# Designing a minibinder for a Nudix hydroxylase

This site on a gammaproteobacterial Nudix hydroxylase poses a mixed chemical problem: an exposed strand offers backbone hydrogen bonds, while hydrophobic side chains sit among arginines and a lysine. A binder has to accommodate all of these together.

Target: MKEFHRQAAVLLALSDRPKGQEEILLTLRAVHLSSHSGEVAFPGGKWEPGDPDLYATALREAEEEVGLVPQVFSFLGELQPSYTRQGTRVTPYVGRIPADVDLAPNPSELDELFWFPLAELVADKRVRTDVFEWRGEEYWSPAYRYAGHIIWGFTARVLVEFLARFYGIELGREHSAPEIRFRPK

Starting binder, 68 residues: DPFDDVVEAAMDGLFEGQEVEISIKNLEIKVDLIKDGKKGRLKIKIIKPSKAAYRLVRMLNKRLRELQ

Computed backbone of the complex, before any changes:
């Protein structure tokens, strides 16, 4: 039996709406997990013994968090594993779900579900570009404001890779929005 | 205001003990938080001066006062 200690998995779930109207399911983590800024994330969580692989982890966590029945998730592919700021290795799994799917947000896990339009990502209406150092290398990601939420950090990095790999659209670091660079002291 | 979001991000980084550098086409500043007891002040170096840079400086200082 394979084990995936200190690893996590997330679902990037696209609604099956008509072309140009697709949406990405996102969550707002529960209030006590954020200091009033809200933490926007894909459904998902950490691997646990009993999960046969990380895909099973993502489906189990999504069902617990948002009530998504695993059978309605039509797998399309996976994105590259990458690391959160806390060092957790996360593997994103991409698939489609019915636009009219029944979802049941779990209030012990999250405050809100919302749909982020793919068109907003394609238009690249970022409010800033964040630049970080990680293990001696420089990384960047956009930040998006949508419907009172801020999408940034790891979640935004996954969205950038998703757009490139599934739609062939490359978002660049350069933009008219301000760039903010963070350096350890 | 396009500076609102970058000001919030800067405060988050500064309170986490990071130095931040904010840049756009004709604006560049470097910001550090200097703590003296329970209150802090910003040490700001304006690398590319402009009206926008001075406005950003005022916004940063105002936001720090609000958080303290």
């Amino acid at each position: 039996m394979k084990e995936f200690h200190r690893q996590a998995a997330v679902l990037l779930a696209l609604s099956d709406r008509p072309k140009g109207q697709e949406e990405i399911l996102l969550t707002l983590r529960a209030v006590h997990l954020s200091s009033h800024s809200g933490e926007v994330a894909f459904p998902g969580g950490k691997w646990e013994p009993g999960d046969p692989d990380l895909y099973a982890t993502a489906l189990r966590e999504a069902e617990e968090e948002v009530g998504l029945v695993p059978q309605v998730f039509s797998f399309l592919g996976e994105l590259q594993p990458s690391y959160t700021r806390q060092g957790t290795r996360v593997t994103p799994y991409v698939g489609r779900i019915p636009a009219d799917v029944d979802l049941a947000p779990n209030p012990s896990e999250l405050d809100e579900l919302f749909w982020f339009p793919l068109a907003e990502l394609v238009a690249d209406k970022r409010v800033r570009t964040d630049v970080f150092e990680w293990r001696g290398e420089e990384y960047w990601s956009p930040a998006y404001r949508y419907a009172g939420h801020i999408i940034w950090g790891f979640t935004a990095r996954v969205l950038v890779e998703f757009l490139a790999r599934f739609y062939g659209i490359e978002l660049g670091r350069e933009h008219s929005a301000p760039e903010i660079r963070f350096r350890p002291k | 205001d396009p500076f609102d979001d970058v000001v919030e991000a800067a405060m988050d980084g500064l309170f986490e003990g990071q130095e931040v550098e904010i840049s756009i086409k004709n604006l560049e500043i470097k910001v550090d938080l200097i703590k003296d007891g329970k209150k802090g002040r910003l040490k700001i170096k304006i690398i590319k001066p402009s009206k926008a840079a001075y406005r950003l400086v005022r916004m940063l200082n105002k936001r720090l006062r609000e958080l303290q």

All structures and outcomes here are computed, with no experiment behind them. Each step alters the best design so far, called the incumbent, and is compared with it.

## Step 1: p.Gly17Leu and p.Glu21Asp

Problem: Do these changes leave predicted binding unchanged?

Solution: No, it drops sharply, and no reliable complex emerges. In the incumbent, loop residue Gly17 grazes target Lys185, while Glu21 pairs with the backbone of target Arg181 and forms a salt bridge with Arg183. Leucine may restrict the loop, and aspartate has less reach; either could be responsible.

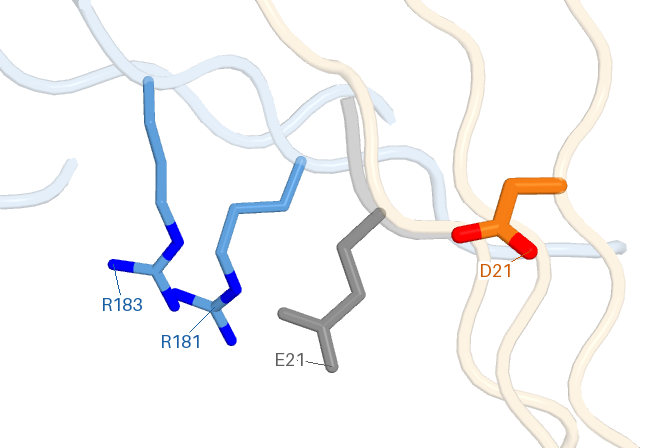
Binder p.Glu21Asp, overlaid on the earlier pose near target Arg181 and Arg183, with the old side chain gray, the new orange and target residues blue. The close-ups each come from a single predicted structure, whose polar contacts are dashed; the text follows the consensus of the predictions, so the two can differ.

## Step 2: p.Gln18Lys

Problem: Does p.Gln18Lys weaken the modelled interaction?

Solution: No, it is essentially unaffected, and the incumbent stays. Gln18, in the binder's first strand, rests against target Phe182 and Arg183. Lysine keeps only the Arg183 contact and brings positive charge near target Arg85, apparently at little cost.

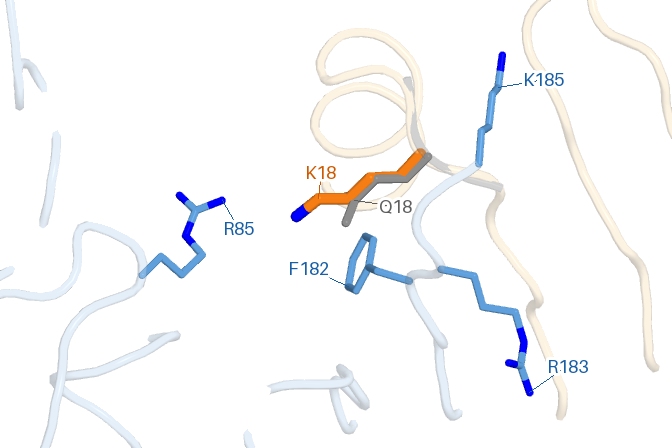
Binder p.Gln18Lys with target Arg85, Phe182 and Arg183.

## Step 3: p.Glu28Lys

Problem: Is there any predicted binding penalty from p.Glu28Lys?

Solution: None; it is a large bonus, and Lys28 is carried forward. Neither side chain at this second-strand position touches the target consistently, so contacts do not explain the gain.

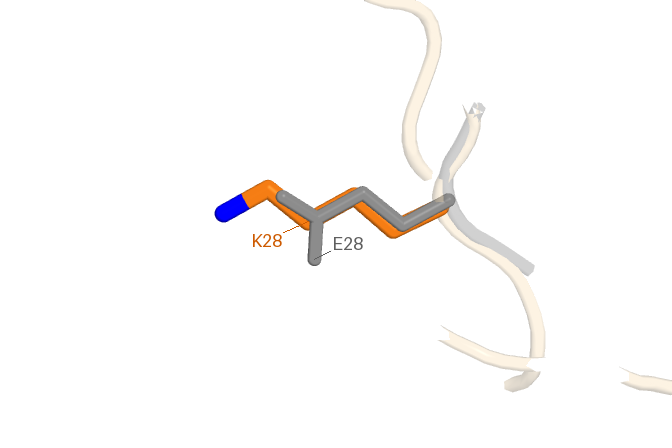
Binder p.Glu28Lys, with no target residue close enough to draw.

## Step 4: p.Asp32Glu

Problem: Is the p.Asp32Glu variant predicted to be at least as good as the incumbent?

Solution: Yes, it roughly matches it, without replacing it. Asp32, in the second strand, forms a salt bridge with target Lys185, which the longer glutamate loses. That bridge may be dispensable, though binder Glu21 gains one with target Arg183 that could compensate.

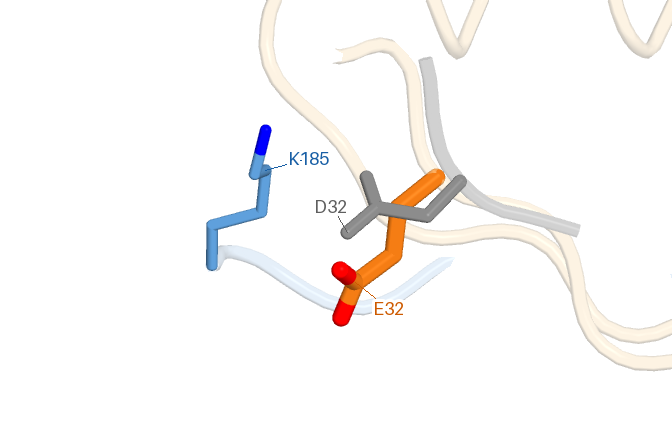
Binder p.Asp32Glu with target Lys185.

## Step 5: p.Asp5Lys and p.Asp32Ser

Problem: Is computed binding the same after these changes?

Solution: No, it goes down. Asp5, in the binder's first helix, touches target Val127 and forms a salt bridge with Arg145. Lysine adds contact with target Ile150 but sets like charges together at Arg145, a plausible cost. Ser32 also gives up the bridge to target Lys185, and binder Glu21 loses its bridge, now made with target Arg181.

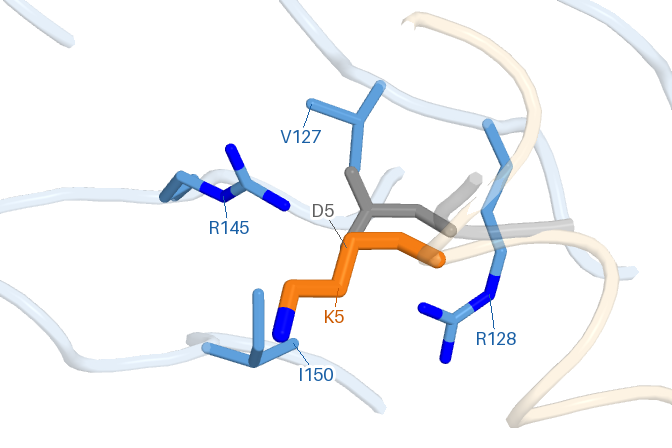
Binder p.Asp5Lys with target Val127, Arg145 and Ile150.

## Step 6: p.Val20Lys

Problem: Does p.Val20Lys weaken the predicted interaction?

Solution: Yes, severely, leaving no dependable binding arrangement. Val20, in the first strand, nestles against target Ile180 and Phe182. This hydrophobic patch probably cannot accommodate a charged group that needs water or a polar partner.

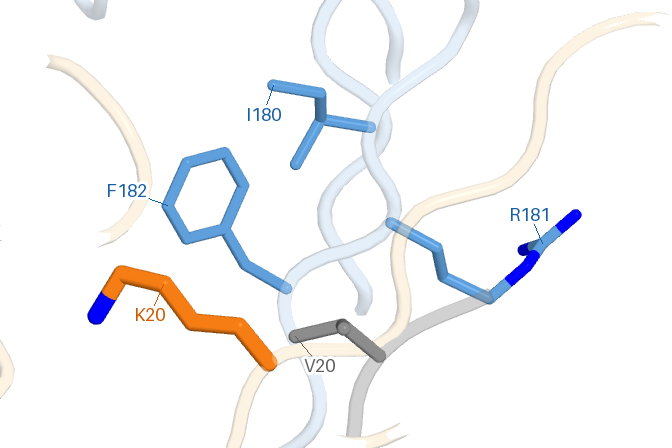
Binder p.Val20Lys with target Ile180, Arg181 and Phe182.

## Step 7: p.Glu21Gln and p.Leu33Gln

Problem: Do these changes carry a modelled binding penalty?

Solution: Yes, they do. Gln21 keeps the backbone pairing with target Arg181 but, being neutral, loses the salt bridge. In the second strand, Gln33 loses the hydrogen bond from Leu33's backbone to target Lys185. Either loss could matter.

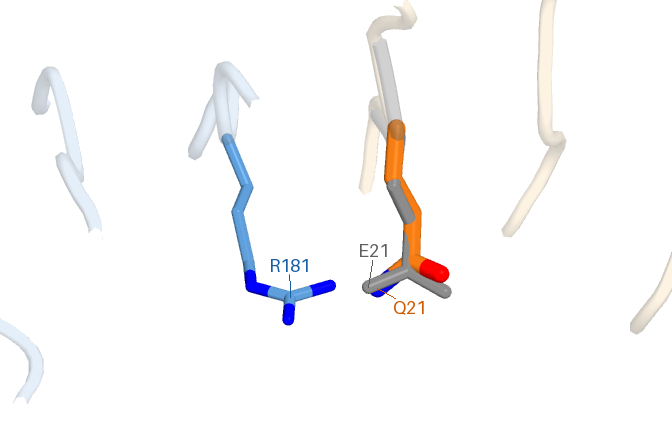
Binder p.Glu21Gln with target Arg181.

## Step 8: p.Ala9Trp and p.Asp32Arg

Problem: Does this variant meet the incumbent's standard of predicted binding?

Solution: No, it falls short. Helical Ala9 touches target Arg128; tryptophan also reaches Trp152, Ile180 and Phe182 and hydrogen-bonds to Asp130. Meanwhile Arg32 loses contact with target Lys185, possibly through repulsion, and binder Leu33 loses its hydrogen bond there. Tryptophan's own effect cannot be separated out.

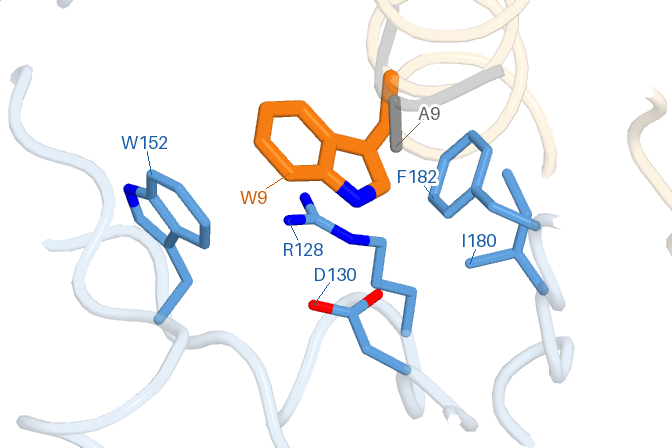
Binder p.Ala9Trp with target Arg128, Asp130, Trp152, Ile180 and Phe182.

## Step 9: p.Val6Arg and p.Ser23Arg

Problem: Do these changes leave modelled binding where it was?

Solution: No, it falls steeply, with no trustworthy docking. Helical Val6 lies against target Pro178 and Ile180, and Ser23 pairs with the backbone of target Glu179. A bulky, charged arginine seems ill suited to Val6's hydrophobic setting, although position 23 may contribute.

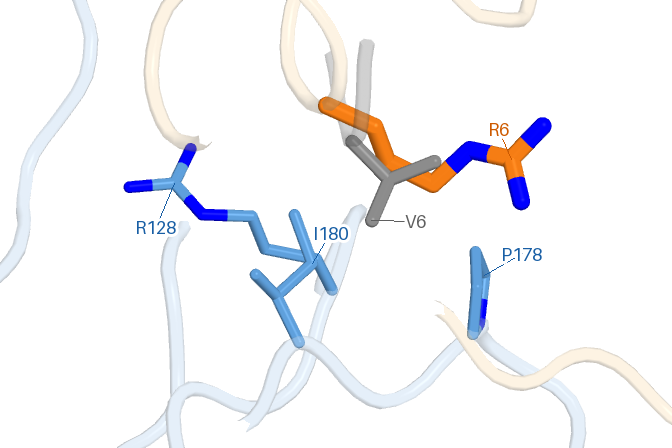
Binder p.Val6Arg with target Arg128, Pro178 and Ile180.

## Step 10: p.Glu19Asn and p.Ile22Gln

Problem: Do these changes loosen the computed interaction?

Solution: Yes, greatly, and the binder's placement becomes uncertain. Glu19 pairs with the backbone of target Arg183 and touches Lys185; Ile22 leans on target Ile180. Asparagine generally suits strands poorly and glutamine makes a hydrophobic contact polar, so both may undermine the binder's first strand.

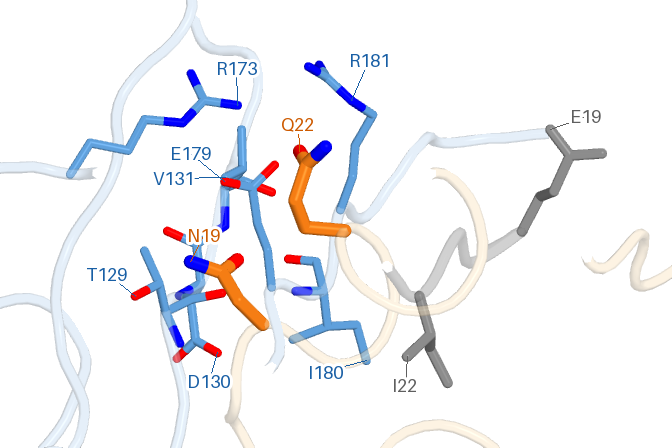
Binder p.Glu19Asn and p.Ile22Gln, overlaid on the earlier pose near target Glu179, Ile180 and Arg181.

## Step 11: p.Pro2Ile and p.Gln18Asn

Problem: Is there a predicted binding cost to these changes?

Solution: None; they are a bonus, and both join the incumbent. Near the binder's N terminus, Pro2 brushes target Val127 and Pro178, and Ile2 only Pro178. Asn18 keeps glutamine's contacts with target Phe182 and Arg183. These small differences do not explain the gain or assign it to either change.

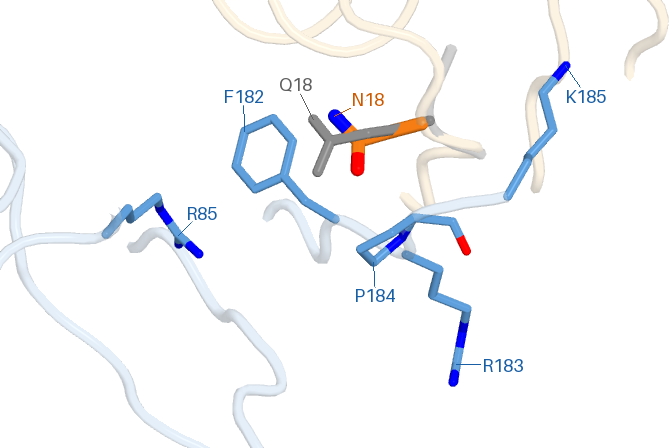
Binder p.Gln18Asn with target Arg85, Phe182 and Arg183.

## Step 12: p.Val6Gln

Problem: Does the p.Val6Gln variant at least equal the incumbent in predicted binding?

Solution: No, it falls far short. Glutamine still touches target Pro178 and Ile180 and adds a hydrogen bond to the backbone of Val127, but binder Val20 loses contact with Ile180. Together with step 9, this suggests that position 6 needs a compact, nonpolar side chain.

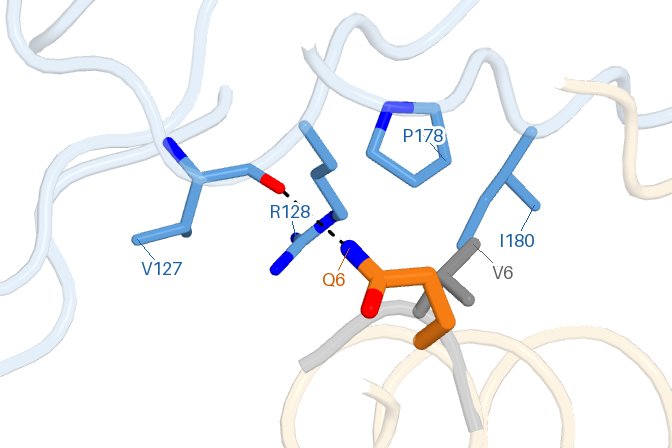
Binder p.Val6Gln with target Val127, Pro178 and Ile180.

## Step 13: p.Phe3Leu and p.Leu33Tyr

Problem: Is predicted binding unaltered by these changes?

Solution: No, it declines sharply. Helical Phe3 rests on target Pro178, a contact the smaller leucine fails to hold, and binder Val20 again parts from target Ile180. Tyr33 keeps the backbone hydrogen bond to target Lys185. Lost aromatic packing is a plausible cause, but tyrosine could also disturb the fold.

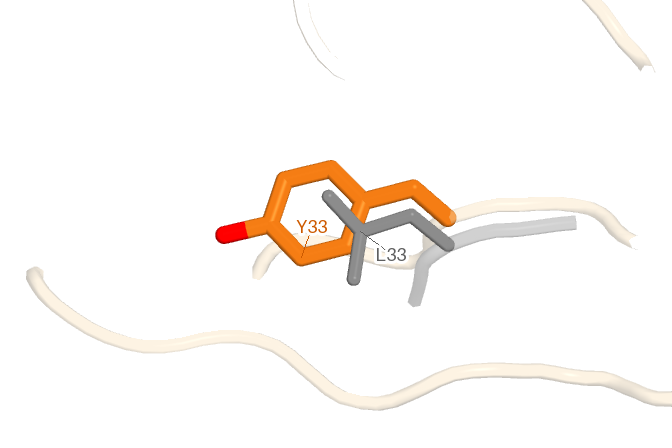
Binder p.Leu33Tyr, with no target residue close enough to draw.

## Step 14: p.Asp32Glu

Problem: Does this change weaken the modelled interaction now that the binder carries Ile2 and Asn18?

Solution: No, it is essentially unaffected, and Asp32 stays. Glutamate again loses the salt bridge to target Lys185, this time with no new contact elsewhere. The bridge appears to contribute little.

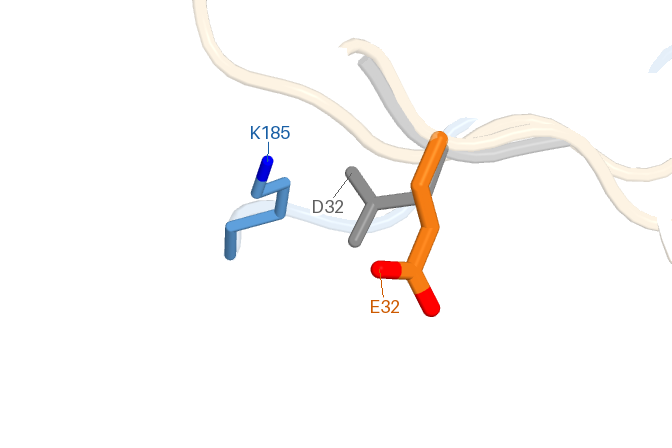
Binder p.Asp32Glu with target Lys185.

## Step 15: p.Asp5Glu and p.Asn18Gln

Problem: Is there any computed binding penalty from these changes?

Solution: Yes, there is. Both lengthen a side chain while keeping its target partners: Val127 and Arg145 for position 5, Phe182 and Arg183 for position 18. However, binder Gly17 loses a backbone hydrogen bond that the incumbent makes with target Lys185, and binder Lys30 nears the like charge of target Arg183. The extra length at either position may shift the fit.

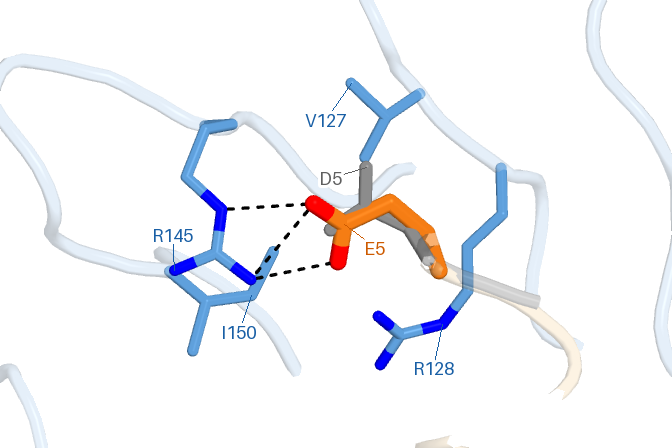
Binder p.Asp5Glu with target Val127 and Arg145.

## Step 16: p.Glu21Leu

Problem: Is the p.Glu21Leu variant expected to bind at least as well as the incumbent?

Solution: No, it falls short. Leucine preserves the backbone pairing with target Arg181 but replaces the salt bridge with simple packing. This lone change, consistent with steps 1 and 7, suggests that glutamate's charge is useful here.

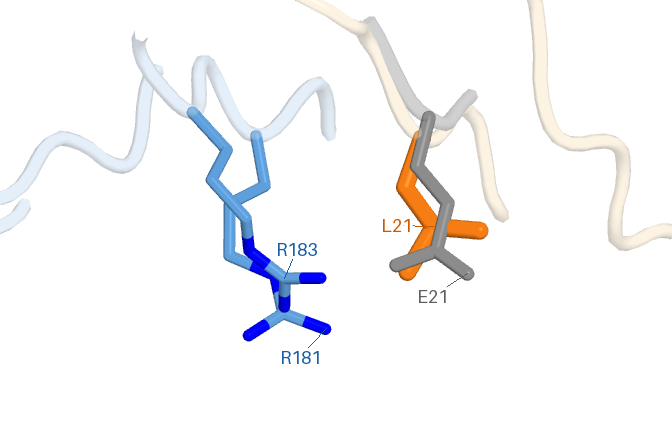
Binder p.Glu21Leu with target Arg181 and Arg183.

## Step 17: p.Glu19Phe and p.Ile24Thr

Problem: Do these changes leave predicted binding unchanged?

Solution: No, it goes up, and both are kept. Phe19 retains the backbone pairing with target Arg183 and the contact with Lys185. Thr24 still touches target Pro178 but no longer Ala177, and binder Asp32 stops packing against Lys185 while keeping its salt bridge. Both new residues suit strands, but the contacts reveal no clear source for the gain.

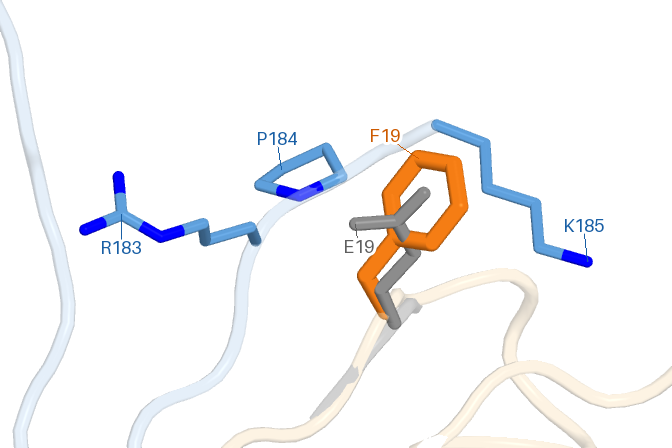
Binder p.Glu19Phe with target Arg183, Pro184 and Lys185.

## The resulting design

The best design carries p.Pro2Ile, p.Gln18Asn, p.Glu19Phe, p.Ile24Thr and p.Glu28Lys. It is predicted to bind far better than the starting binder, through a confidently modelled interface.

Final binder: DIFDDVVEAAMDGLFEGNFVEISTKNLKIKVDLIKDGKKGRLKIKIIKPSKAAYRLVRMLNKRLRELQ

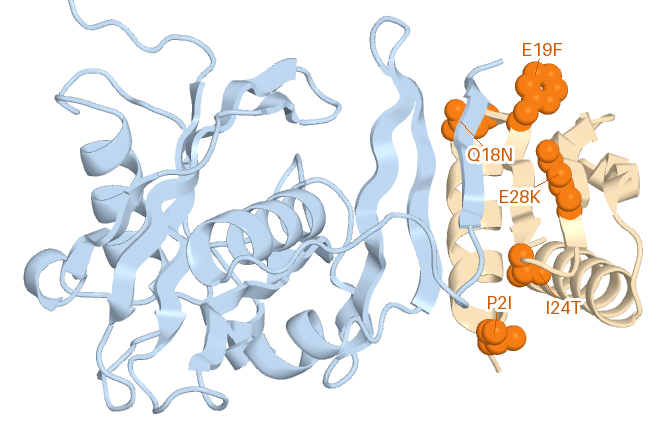
The whole final complex, target pale blue and binder pale orange, with side chains that differ from the start as orange spheres.

## What this target wants

The predictions favor a binder strand whose positions 19, 21 and 23 pair with the backbone of target Arg183, Arg181 and Glu179. Alongside it, they favor hydrophobic side chains covering target Pro178, Ile180 and Phe182. The evidence is clearest for binder Val6 and Val20, while Phe3 and Ile22 are supported only by paired changes.

Among charged positions, they favor binder Glu21 beside target Arg181 and, less certainly, Asp5 facing target Arg145. The salt bridge from binder Asp32 to target Lys185 appears optional. Binder Lys28 is strongly favored despite making no steady contact, and Ile2 with Asn18, and Phe19 with Thr24, are favored as pairs.

The predictions argue against putting polar or charged groups into the hydrophobic patch, even for an extra hydrogen bond, and against removing Glu21's charge. Positive charge at binder positions 5 and 32 is also suspect, though it is tolerated at 18.